# Fitting a minibinder to the surface of TusA

The surface in question on the sulfurtransferase TusA is mostly helical. It offers a patch of proline, valine and leucine, two tryptophans, and the charged side chains of an arginine and an aspartate. An 84-residue minibinder lies across it, using its third and fourth helices.

Target sequence: MTAETQVHKVLDVRGQFCPGPVLAARQGIDRLAEGQVLAILATDPAAEADLQAWAKWAGHRVLSIDKSEGYLRVLVRKGG

Starting binder: SREAARRYLEALKAILEGLEEGGPEKDLVREFDRIFEKLKKVLPKLAEDLKKIIKEFVKTKNKGEKRFWIRFAKAVIERAIAAQ

A model of the two together, with the target as the first chain:
């Protein structure tokens, strides 16, 4: 049984390289309310580690990391 | 050359470590800029990426955020050194 996660905003940064994915995520999550979920789609090999480090510092929660579709899809829930 | 690029990257990393440790920001940023201009001549694409990060570092007044941008710049430089 997969849990349903409601995604409030999708940022498609596939094709962008560092620092693009982190910069987009920072700007995108600023527009969300606490508890809302941002999805980030990326292809830069560095983005998985970079987005996790950013989310940890910023106090957001990484809900999932999925690479099954041939690109990185990260779900981040905005923290308080 | 690759050797020169590695030397510039190592120097920039050391300066960022000084900033992370709370060193004199004005002096360290000036040193960063001097070496950064040399890096631009040998690795212009990487220099552009680093410039975006440093712009965020300069823009924010939040010391915790400044620390994140420094650590992020260090990670970019470390990956570039490994690629040389």
């Amino acid at each position: 049984m997969t849990a349903e996660t409601q995604v409030h905003k999708v940022l498609d940064v596939r094709g962008q390289f560092c620092p693009g994915p982190v910069l987009a995520a920072r700007q995108g999550i600023d527009r969300l309310a606490e508890g809302q979920v941002l999805a980030i789609l990326a292809t830069d090999p560095a983005a998985e580690a970079d987005l996790q480090a950013w989310a940890k510092w910023a106090g957001h929660r990484v809900l999932s990391i999925d690479k099954s579709e041939g690109y990185l899809r990260v779900l981040v829930r905005k923290g308080g | 050359s690759r050797e020169a690029a590695r030397r510039y990257l190592e120097a920039l990393k050391a300066i960022l470590e000084g900033l992370e440790e709370g060193g004199p920001e004005k002096d360290l940023v000036r040193e960063f800029d001097r070496i950064f201009e040399k890096l631009k001549k040998v690795l212009p694409k990487l220099a552009e990426d680093l410039k975006k990060i440093i712009k965020e570092f300069v823009k924010t007044k939040n010391k915790g955020e400044k620390r994140f941008w420094i650590r992020f710049a260090k990670a970019v430089i470390e990956r570039a050194i490994a690629a040389q």

Every structure and every effect on binding here is computed, and none is measured. Each variant is built on the running best, initially the starting binder, and compared with it. Residues of TusA are always marked as the target's, and all others belong to the binder.

## 1. Position 59

Problem: Consider glutamate in place of Lys59, on helix 3. Does it raise, lower or preserve predicted binding?

Solution: It raises it greatly, and this variant becomes the running best. Neither side chain keeps a steady contact with the target, but Glu56, Glu65 and Trp69 gain packing against target Arg26, Ala58 and Trp54, respectively. Reversing the charge may make this helix a better neighbour for the arginine.

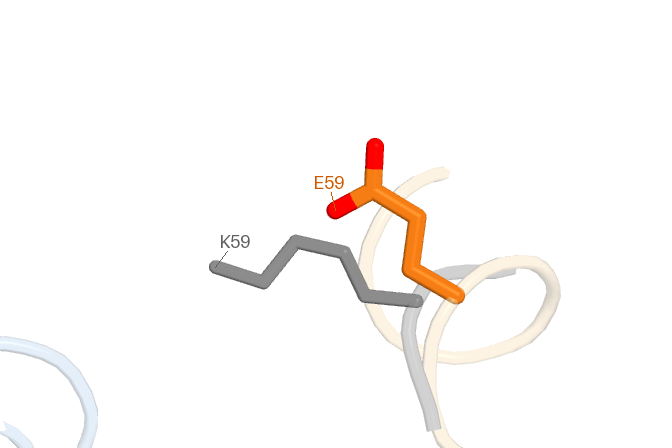
Glutamate in place of Lys59, with the old side chain gray and the new one orange; target residues, otherwise blue, are too distant to appear. The close-ups each come from a single predicted structure, whose polar contacts are dashed; the description keeps to bonds found in a majority of the models.

## 2. Position 68

Problem: Will the target be bound less tightly with tyrosine in place of Phe68, on helix 4?

Solution: Yes, much less tightly, by prediction. Both rings rest against target Val22, Ala53, Trp54 and Trp57, so the contacts alone do not explain the loss. Perhaps this nonpolar pocket accommodates the added hydroxyl poorly. Phe68 stays.

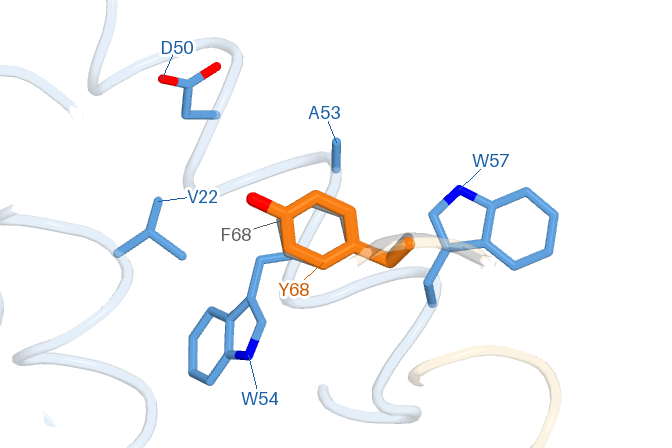
Tyrosine in place of Phe68, among target Val22, Ala53, Trp54 and Trp57.

## 3. Positions 49, 65 and 72

Problem: Are phenylalanine in place of Asp49, methionine in place of Glu65 and lysine in place of Phe72 together likely to strengthen binding?

Solution: No, they are predicted to weaken it sharply, and none is kept. Phe49 extends helix 3's contact from target Pro19 to target Gly20 and Leu23. On helix 4, however, Met65 gives up the salt bridge to target Arg26. Lys72 loses the ring's packing against target Cys18 and Val22 and takes over from Arg79 in pairing with target Asp50. The blame cannot be assigned to any one change.

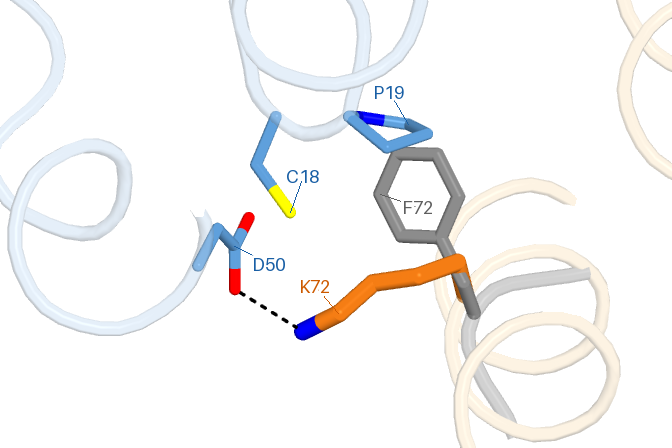
Lysine in place of Phe72, near target Cys18, Pro19 and Asp50.

## 4. Position 56

Problem: Is it fair to say that the variant with lysine in place of Glu56 outperforms the running best?

Solution: No, its computed binding falls far short, and it is set aside. From helix 3, Glu56 packs against target Arg26 and forms a salt bridge with it, whereas lysine lies against target Leu23. A positive charge is probably unwelcome so near the arginine.

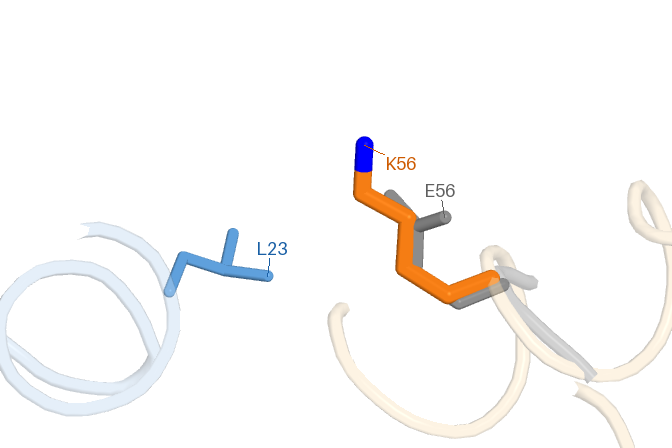
Lysine in place of Glu56, beside target Leu23.

## 5. Position 56

Problem: Suppose we put phenylalanine in place of Glu56. Is it worth it?

Solution: Probably, yes. A gain in binding is predicted, and Phe56 joins the running best. The ring covers target Leu23 and Arg26, while Glu59 now supplies a salt bridge to that arginine. The binder seems to gain nonpolar packing while preserving charge pairing here, although Arg79 loses its bridge to target Asp50.

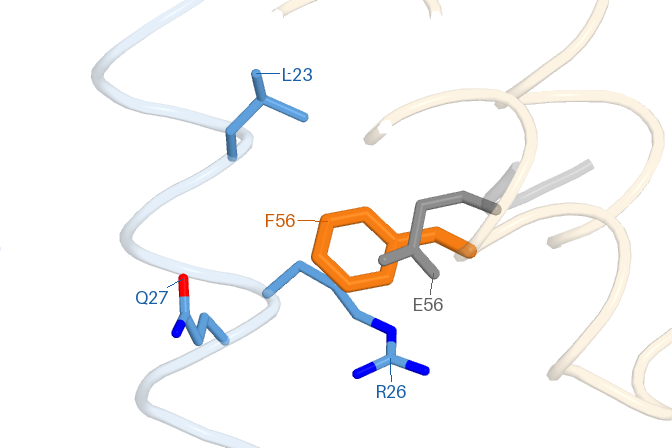
Phenylalanine in place of Glu56, with target Leu23, Arg26 and Gln27.

## 6. Position 65

Problem: Does isoleucine in place of Glu65 weaken binding?

Solution: Yes, the prediction is that it does, so Glu65 remains. Glutamate forms a salt bridge with target Arg26, and its backbone hydrogen-bonds to that of target Trp57. Isoleucine leans on target Trp57 and Ala58 but makes neither polar link, and its packing apparently cannot compensate.

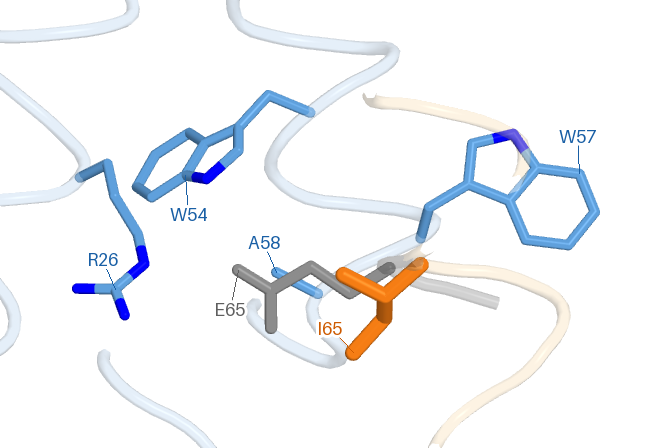
Isoleucine in place of Glu65, near target Arg26, Trp57 and Ala58.

## 7. Position 56

Problem: Consider proline in place of Phe56. Does binding rise, fall or hold?

Solution: Modelled binding falls steeply, and the change is dropped. Proline still meets target Arg26 but loses the ring's contact with target Leu23, as does Asp49. Lacking a backbone amide hydrogen, proline may also disturb helix 3.

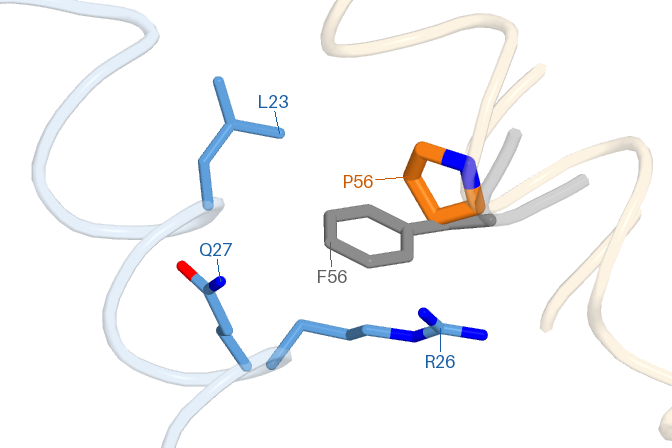
Proline in place of Phe56, with target Leu23, Arg26 and Gln27.

## 8. Position 65

Problem: Will the target be held less tightly with glutamine in place of Glu65?

Solution: Yes, a looser hold is expected, and the running best stands. Glutamine hydrogen-bonds to the backbone of target Trp57 and packs against target Trp57 and Ala58, but the salt bridge to target Arg26 is gone. Since a near match in shape suffers, as isoleucine does, the charge probably matters.

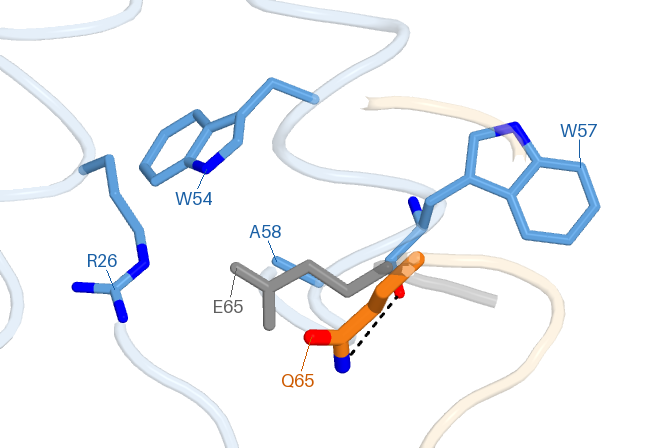
Glutamine in place of Glu65, near target Arg26, Trp57 and Ala58.

## 9. Positions 56, 65 and 79

Problem: Is stronger binding likely with methionine in place of Phe56, arginine in place of Glu65 and glutamine in place of Arg79?

Solution: No, far weaker binding is predicted, and all three are discarded. The binder adopts a different pose. Position 56 leaves target Leu23 and Arg26, position 65 trades target Arg26 for target Asp50 as its salt-bridge partner, and position 79, on helix 4, moves from target Cys18 to target Leu23 and Gln27. The charge reversal could drive this shift, but it is not tested alone.

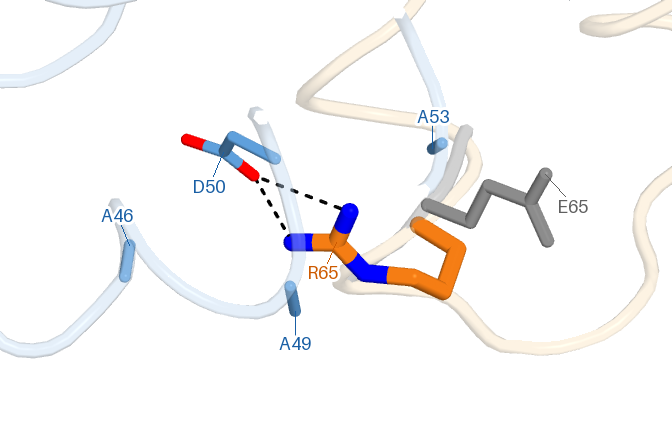
Arginine in place of Glu65, with target Ala46, Ala49, Asp50 and Ala53.

## 10. Positions 53, 56 and 64

Problem: Can we say that leucine in place of Ile53, tryptophan in place of Phe56 and lysine in place of Gly64 together beat the running best?

Solution: No, the variant trails far behind in predicted binding and is not kept. On helix 3, Leu53 gains packing against target Pro19 and Leu23, and Trp56 adds target Gln27. On helix 4, Lys64 only grazes target Trp57, as glycine does. Meanwhile Glu59 loses its bridge to target Arg26, and Glu65 its backbone hydrogen bond to target Trp57. Added packing is no guarantee of improvement, though the cause here is not isolated.

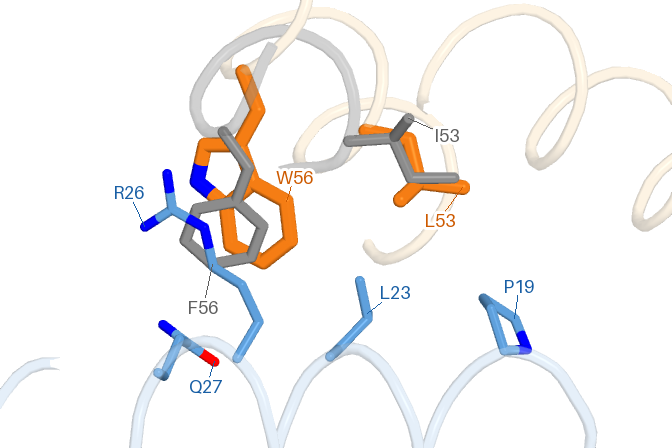
Tryptophan in place of Phe56 and leucine in place of Ile53, with target Pro19, Leu23, Arg26 and Gln27.

## 11. Position 53

Problem: What about asparagine in place of Ile53? Is that worthwhile?

Solution: Probably not, as binding is predicted to fall. Both side chains merely brush target Leu23, so the contacts offer no explanation. Asparagine is more polar and a poor helix former, which might unsettle helix 3. The running best is unchanged.

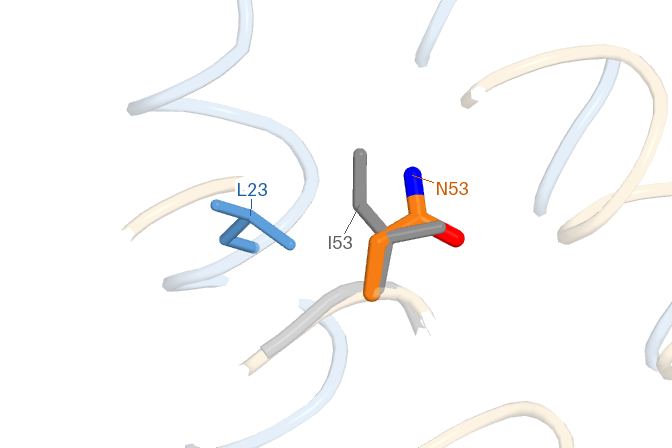
Asparagine in place of Ile53, beside target Leu23.

## 12. Position 56

Problem: Does glutamine in place of Phe56 weaken binding?

Solution: Yes, computed binding drops a long way, so Phe56 stays. Glutamine retains contact with target Leu23 but not target Arg26. The salt bridge from Glu59 to that arginine also disappears, along with Glu65's backbone bond to target Trp57. The ring may help seat the binder so that these polar links can form.

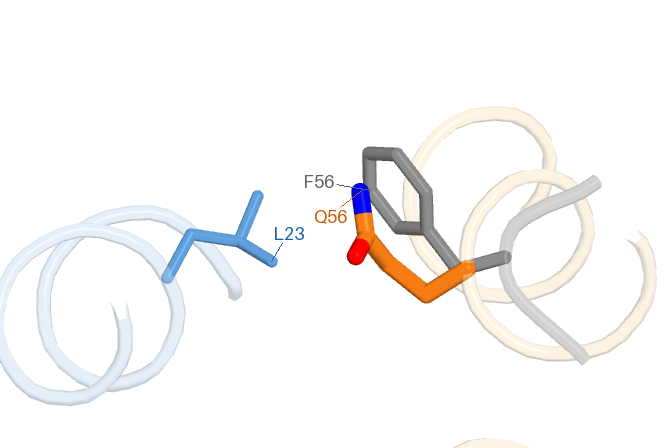
Glutamine in place of Phe56, beside target Leu23.

## 13. Position 49

Problem: Take valine in place of Asp49. Does it raise, lower or preserve predicted binding?

Solution: It lowers it, and Asp49 is retained. Aspartate lies against target Pro19 and Leu23, while valine reaches only the proline. Trp69 also loses contact with target Val22, and Val76 with target Pro19. Although valine is nonpolar like this patch, its branching close to the backbone may fit less well.

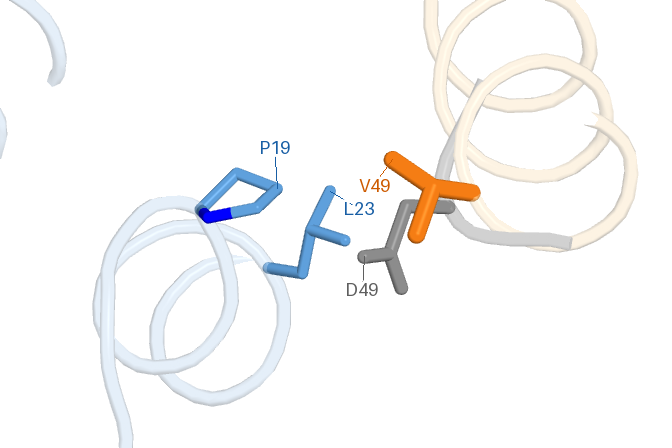
Valine in place of Asp49, with target Pro19 and Leu23.

## 14. Position 68

Problem: Will the target be bound less tightly with leucine in place of Phe68?

Solution: Yes, less tightly according to the prediction, and the ring is kept. Leucine touches target Ala53 and Trp54 but no longer target Val22 or Trp57, and Glu65 loses its backbone bond to the latter. The smaller side chain seems unable to span the pocket.

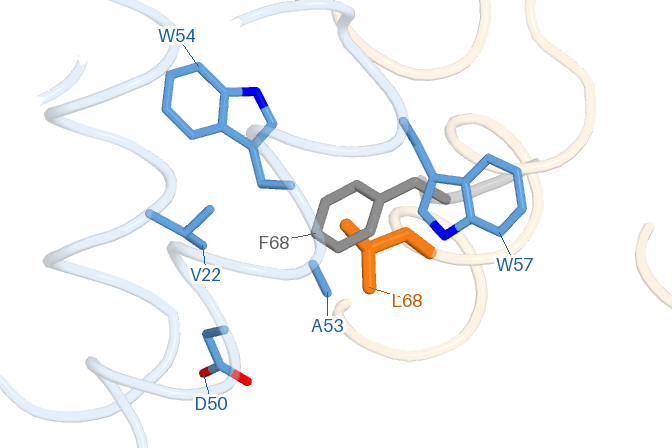
Leucine in place of Phe68, among target Val22, Ala53, Trp54 and Trp57.

## 15. Position 52

Problem: Is phenylalanine in place of Lys52, on helix 3, likely to strengthen binding?

Solution: No, it is predicted to be roughly neutral and is not carried forward. Either side chain rests on target Leu23. The hydrocarbon stem of lysine may already provide what this contact needs.

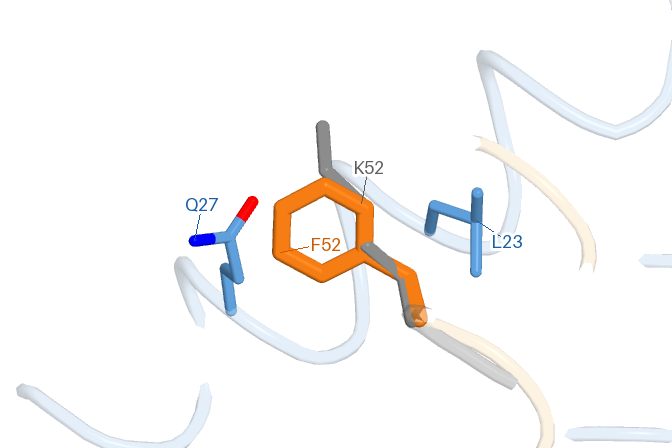
Phenylalanine in place of Lys52, with target Leu23 and Gln27.

## 16. Positions 36, 52 and 53

Problem: Is it true that alanine in place of Phe36, leucine in place of Lys52 and methionine in place of Ile53 together outperform the running best?

Solution: Yes, predicted binding improves, and all three are carried forward. Position 36, on helix 2, has no lasting target contact before or after, and Leu52 keeps lysine's contact with target Leu23. Met53 settles against target Pro19, whereas isoleucine only skims target Leu23. Phe56 also gains target Gln27, while Val76 leaves target Pro19. A closer nonpolar fit along helix 3 is plausible, but no single change can claim the credit.

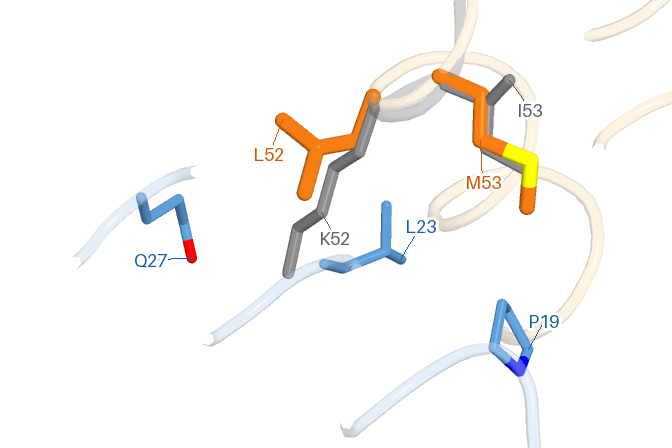
Leucine in place of Lys52 and methionine in place of Ile53, with target Pro19, Leu23 and Gln27.

## 17. Positions 56, 68 and 79

Problem: Imagine leucine in place of Phe56, isoleucine in place of Phe68 and phenylalanine in place of Arg79. Is the set worth having?

Solution: Probably not. A large fall in binding is predicted, and the set is dropped. Of the old rings' partners, Leu56 keeps only target Arg26 and Ile68 only target Trp57. Phe79 finds no steady partner where arginine brushes target Cys18. Glu59 loses its salt bridge, and Asn62 its hydrogen bond to the backbone of target Ala58. Removing two rings is a likely cause, though the effects cannot be separated.

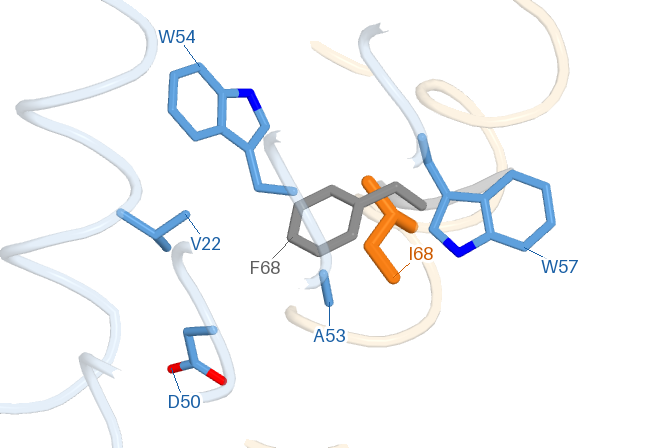
Isoleucine in place of Phe68, among target Val22, Ala53, Trp54 and Trp57.

## 18. Position 59

Problem: Does aspartate in place of Glu59 weaken binding?

Solution: No, modelled binding looks about the same, and Glu59 stays. The shorter aspartate hardly reaches target Arg26, so the salt bridge is lost at little apparent cost. Recall that the gain in variant 1 also comes without a bridge from this position. Having an acid instead of lysine may matter more than the exact pairing.

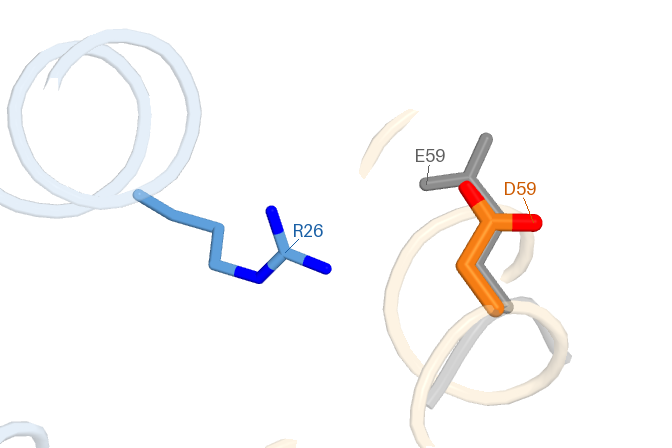
Aspartate in place of Glu59, beside target Arg26.

## What TusA asks of a binder

The best design overall is variant 16, whose predicted binding far exceeds that of the start. It differs from the start by Ala36, Leu52, Met53, Phe56 and Glu59.

Final binder: SREAARRYLEALKAILEGLEEGGPEKDLVREFDRIAEKLKKVLPKLAEDLKLMIKFFVETKNKGEKRFWIRFAKAVIERAIAAQ

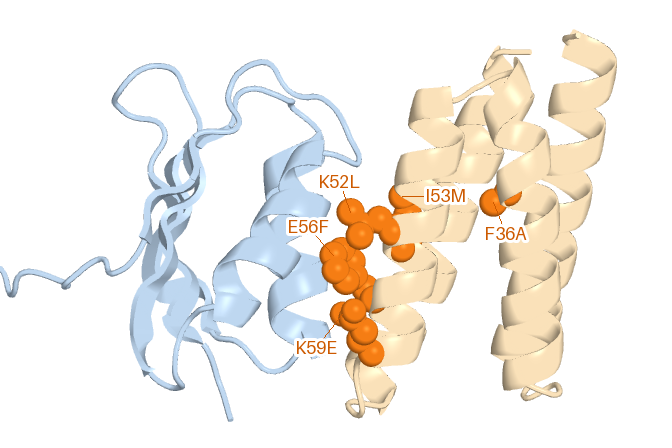
The whole final complex, with the target pale blue, the binder pale orange and the side chains that differ from the start as orange spheres.

The predictions favor aromatic packing from two helices. Phenylalanine is the best residue tried at position 56, over target Leu23 and Arg26, and at position 68, among target Val22, Ala53, Trp54 and Trp57. Trp69 and Phe72 complete this face, reaching target Val22 and its neighbours, although neither is tested on its own.

They also favor negative charge around target Arg26, with glutamate at 65 and either acid at 59. Beside target Pro19 and Leu23, aspartate does better than valine at 49, position 52 tolerates quite different side chains, and isoleucine does better than asparagine at 53. Ala36, Leu52 and Met53 are supported only as a group.

The changes to avoid, on these predictions, are lysine at 56 or 59, proline or glutamine at 56, and loss of the charge at 65. At 68, even the seemingly mild step to leucine or tyrosine is expected to cost binding.